A phenylalanine on a loop of the target, an ester cyclase from Pseudomonadota, lay against three hydrophobic side chains of a 90-residue helical minibinder. All structures and binding effects described here were computed from modelled interfaces, not measured.

The target sequence was MSINPYGADLFTAFYNSNDADIASQLVNERLSDSFQDHSPVFGAKPDKTGFENSVRFINKAFRQVYHVDRMIEQGDTVVAIWHAEVEHTGQFLHLPATGRHFSLNGITAYSLENGKITGHWEQFDQLSMLQALDIIPKLVS

The starting binder was MSDIEKLIEILERMADEAVNGSGELKELYKKATDPEVKRQIEKMLEVEGVDENGKLYAENAEDPDEREFKKNLIRFIARLLARVLKIMDQ

Each candidate was compared with the baseline, the best design so far. All mutations were in the binder.

The first candidate combined I4M, Y57L and I87E. I4 had rested on target Q74, T77 and V79, Y57 had grazed target L93 and H94, and I87 had met target L139. The set was predicted to be binding-neutral and was not kept. L57 settled against L93 and H94, perhaps offsetting lost contact at M4 and weaker contact at E87.

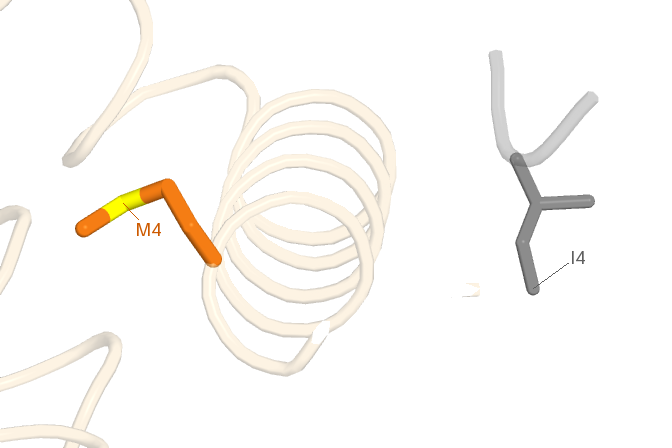
I4M, with the old binder laid onto the new pose, shows the old side chain gray and the new orange; target residues, blue elsewhere, are too distant to draw. In every panel, a dashed line is a polar contact in that particular model; the text counts only contacts that most of the models share.

L7I, L11Q and I77Q altered residues touching, respectively, target V79; W121 and Q123; and F92, L130 and I136. They were predicted to be detrimental to binding, and the binder could not be placed reliably. Polar glutamines may have suited the hydrophobic partners poorly.

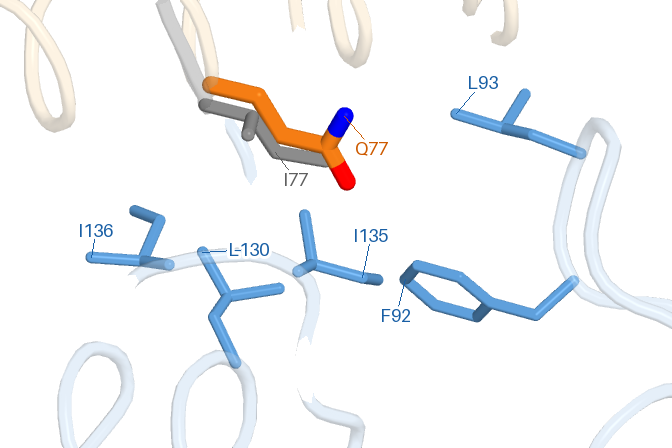
I77Q is shown with target F92, L93, L130, I135 and I136.

I4V was joined by L81T and M88I, which changed helix 4 residues lying on target I136, P137 and L139. Predicted affinity went down. The pose was uncertain, so no contacts explained the loss, although threonine offers less nonpolar surface than leucine.

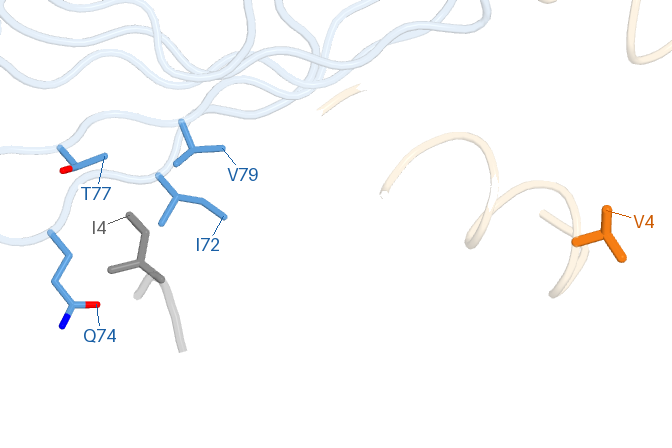
I4V, laid onto the earlier pose, appears beside target I72, Q74, T77 and V79.

E12G removed a side chain hydrogen-bonded to target W121, and F76L replaced a ring lying on target F42 and Q126. The computed effect was neutral. G12 made no lasting contact and L76 kept only F42, suggesting that neither the bond nor the ring was essential.

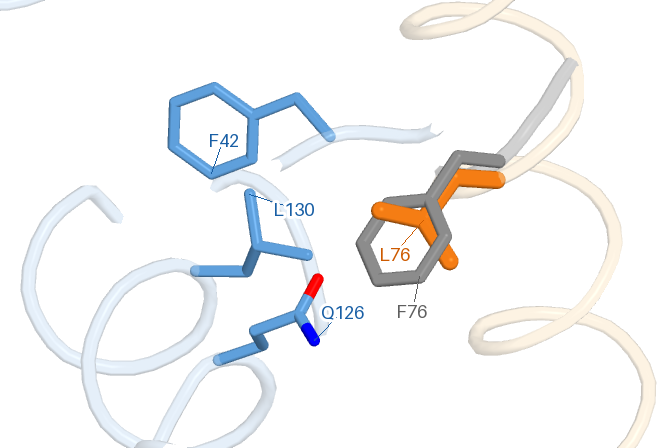
F76L is shown with target F42, Q126 and L130.

L7I and V47Q changed residues resting on target V79 and H94, respectively. In the model, the pair seemed not to matter for binding. Both new side chains only brushed the target, while binder E68 reached target K45, possibly in compensation.

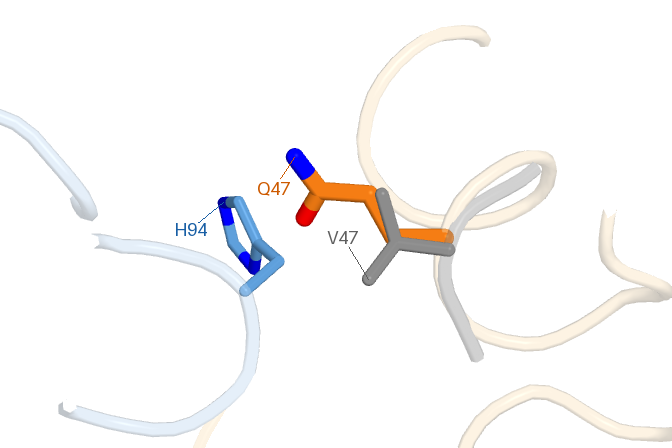
V47Q appears beside target H94.

I4M returned with F76H and I77F, at positions facing target F42 and Q126, and F92, L130 and I136. The modelled variant looked neither better nor worse than the baseline. In a shifted pose, H76 hydrogen-bonded to Q126 and F77 spread over target F42, F92, L93, M129 and L130. Losses at binder K70, N72 and L73 may have cancelled these gains.

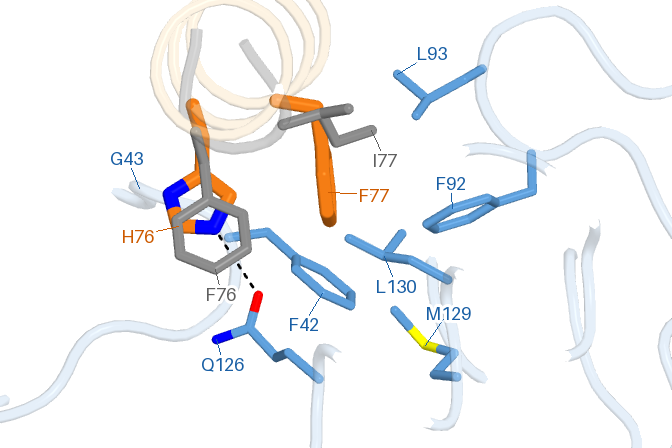
I77F and F76H are shown among target F42, F92, L93, Q126, M129 and L130.

A15Y enlarged a residue beside target S39, while L73I reshaped one set among target F42, F57, F92 and L93. For this binder, the pair was predicted to be neutral. Y15 found no stable partner, and I73 lost F92 but kept the other three, which was apparently enough.

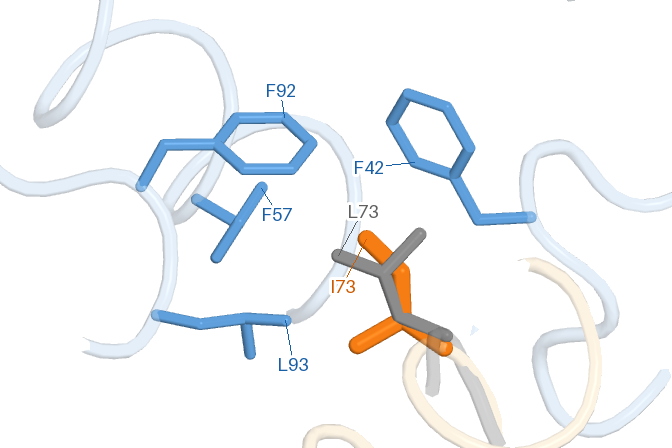
L73I is shown with target F42, F57, F92 and L93.

Still on the starting design, Q40V replaced a helix 3 residue lying on target P137, and N60R a loop residue without steady contact. They were predicted to be strongly beneficial, and this candidate became the baseline. V40 only skimmed target P137 and L139, and R60 engaged nothing consistently. The pose shifted, however, and binder K43 met P137 and hydrogen-bonded to the backbone of target D134. The gain may have been indirect and could not be assigned to either mutation.

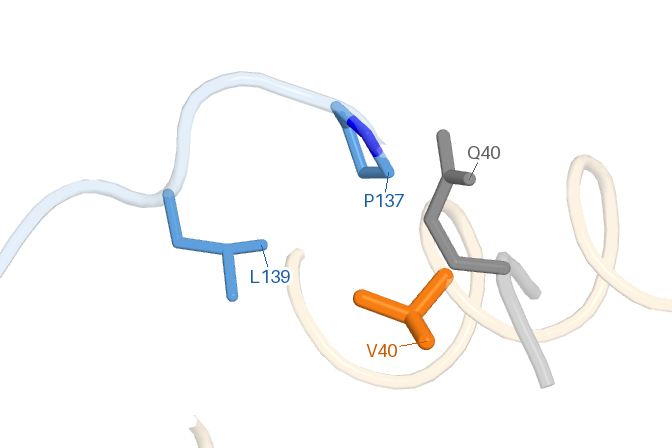
Q40V appears beside target P137 and L139.

F69I and L73F moved an aromatic ring one turn along helix 4. F69 had covered target F42, S54 and F57, and L73 target F42, F92 and L93. Predicted affinity fell sharply. F73 kept those partners and added target L130, but I69 reached only target A44. A short, branched side chain probably could not fill the space left by the ring, though F73 may also have contributed.

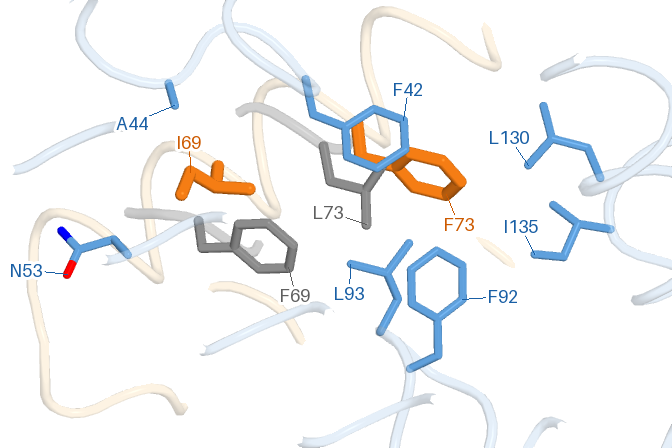
L73F and F69I are shown among target F42, A44, F92, L93 and L130.

V47N and E66V altered residues lying on target H94 and F57, respectively. The computed effect was unfavorable for binding. N47 formed hydrogen bonds with H94 and the backbone of target I135, but V66 disengaged and binder D65 also left F57. The new bonds perhaps failed to repay those losses and the cost of desolvating an amide.

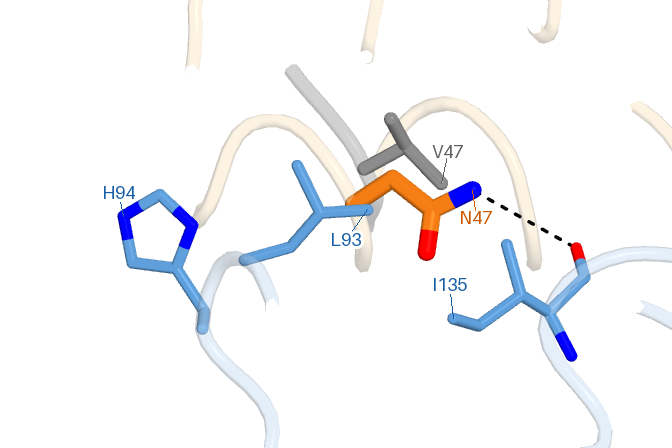
V47N is shown with target L93, H94 and I135.

E36Q, R39E and K43L changed three charged residues on helix 3. These had hydrogen-bonded to the target backbone at V140, K138 and D134, respectively, and K43 had also formed a salt bridge with D134. In the model, the set seemed to hurt binding greatly. Q36 and E39 lost contact, and L43 lay on target I135. Removal of the polar network was the likely cause.

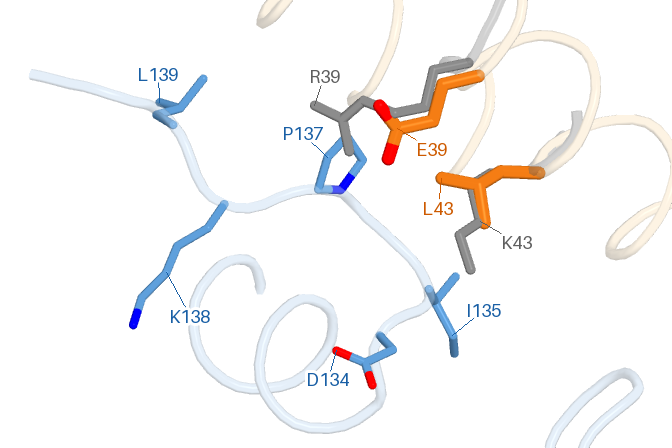
K43L and R39E appear beside target D134, I135, P137, K138 and L139.

E36V, D65W and F76N replaced residues meeting, in turn, target L139 and V140, N53 and F57, and F42 and Q126. The modelled variant looked like a worse binder than the baseline. V36 and N76 made only glancing contact, and W65 kept N53 alone. Thinner packing and the missing hydrogen bond to V140 plausibly both mattered.

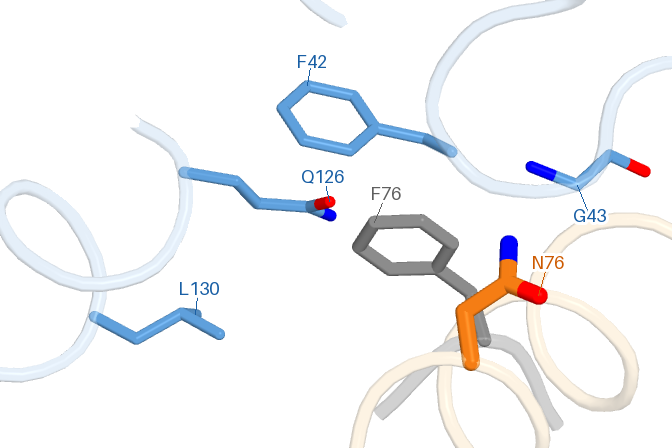
F76N is shown with target F42, G43, Q126 and L130.

P64E changed a residue with no regular partner, while F76L again removed the ring from target F42 and Q126. The pair was predicted to leave binding about the same. E64 stayed free and L76 held F42, again suggesting that leucine supplied enough nonpolar surface.

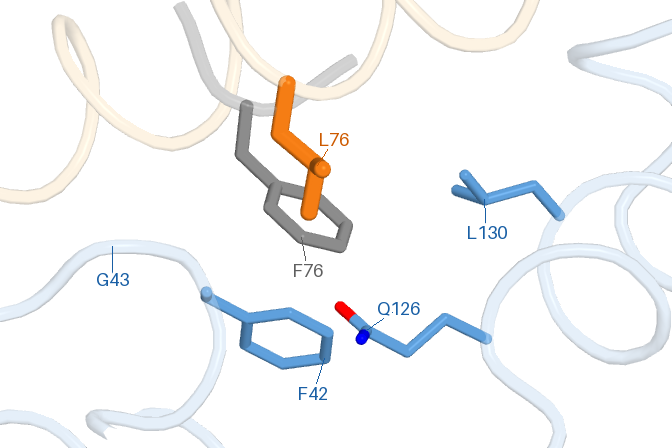
F76L appears among target F42, G43, Q126 and L130.

E66M replaced a residue on target F57, and F76Y added a hydroxyl to the ring beside target F42 and Q126. They were expected to be neutral for binding. M66 moved to target N53, and Y76 hydrogen-bonded to Q126. As with histidine, that bond brought no evident gain, perhaps because it merely replaced bonds to water.

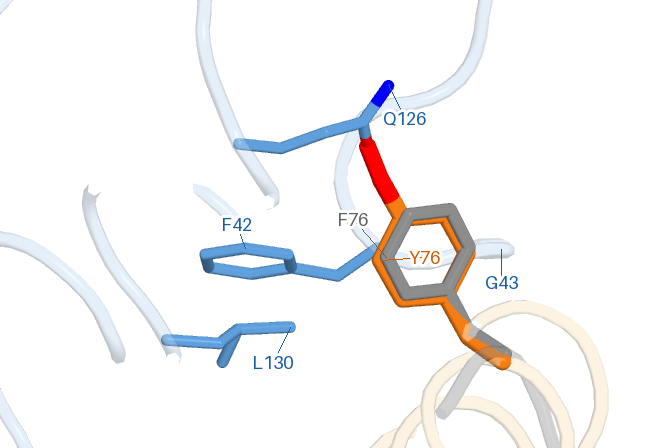
F76Y is shown with target F42, G43, Q126 and L130.

F69W enlarged the ring on target F42, S54 and F57, and I74L altered a neighbor of target L93. Predicted affinity went up, and both mutations entered the baseline. W69 kept its partners, added target N53, I58 and F92, and hydrogen-bonded to S54, while L74 stayed on L93. Either the broader ring or a better leucine fit could have been responsible.

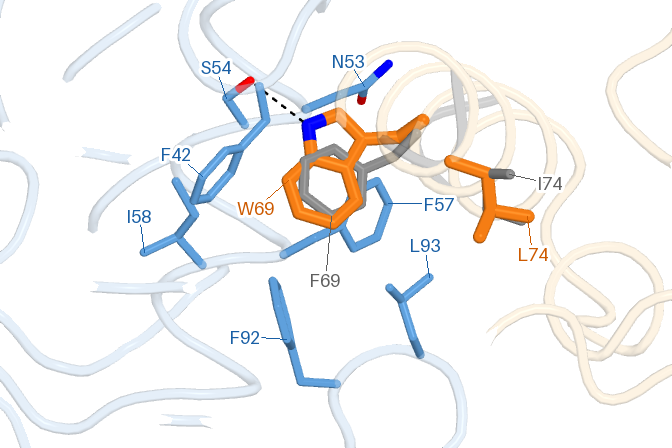
F69W and I74L are shown among target F42, N53, S54, F57, I58, F92 and L93.

V40Q and W69F restored two starting residues, alongside E48M. V40 had skimmed target P137 and L139, W69 had filled the site around target F57, and E48 had lacked a stable contact. The computed effect was favorable, and this candidate became the baseline. Q40 lay on P137 and hydrogen-bonded to the backbone of target I135, M48 grazed target H94, and F69 covered target F42, A44, N53, S54 and F57. The backbones of binder E46 and V47 also bonded to H94. Better seating of helix 3 may explain the gain, but the two rings were never compared in isolation.

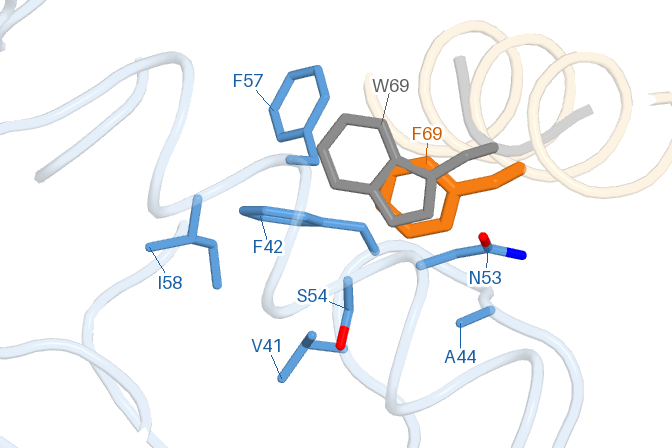
W69F is shown among target F42, A44, N53, S54 and F57.

Q40E put a charge on the residue bonded to target I135, and I77S shortened the one lying on target F92 and L130. In the model, the pair seemed to hurt binding severely, and no dependable pose emerged. Possible reasons were that glutamate cannot donate a hydrogen bond as glutamine can, and that serine would leave a hydrophobic patch uncovered.

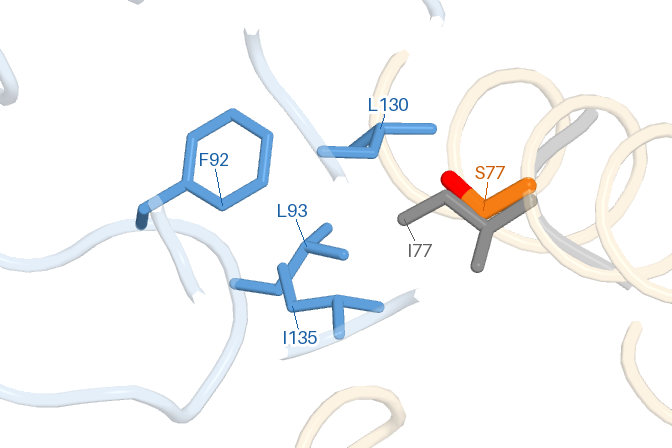
I77S is shown with target F92, L93, L130 and I135.

The best design overall was therefore the candidate made by V40Q, E48M and W69F. It differed from the start only by E48M, N60R and I74L, yet was predicted to bind far better, with a confidently modelled interface.

Its sequence was MSDIEKLIEILERMADEAVNGSGELKELYKKATDPEVKRQIEKMLEVMGVDENGKLYAERAEDPDEREFKKNLLRFIARLLARVLKIMDQ

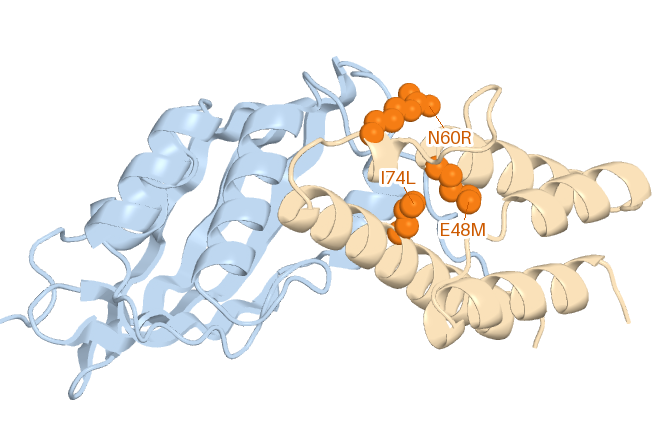
The final complex shows the target pale blue, the binder pale orange and the side chains that differ from the start as orange spheres.

The predictions favored a hydrophobic face on helix 4, laid across target F42, F57, F92, L93 and L130. This meant phenylalanine or tryptophan at binder position 69, leucine or isoleucine at 73, and a sizeable nonpolar residue at 77, with leucine at 74 in the best design. Position 76 accepted leucine or several rings. Binder L80, L81, V84, I87 and M88 extended the face toward target I136, P137 and L139, whereas helix 1 was absent from the final interface.

Helix 3 supplied the polar complement, with Q40 bonding to the target backbone, K43 beside target D134, and the main chain at 46 and 47 meeting target H94. The predictions disfavored candidates that stripped the charged contacts of this helix, moved the ring from 69 to 73, or placed asparagine at 47 or 76 or polar residues at 77 or 81. Each of those changes came with others, so these cautions apply most firmly to the combinations.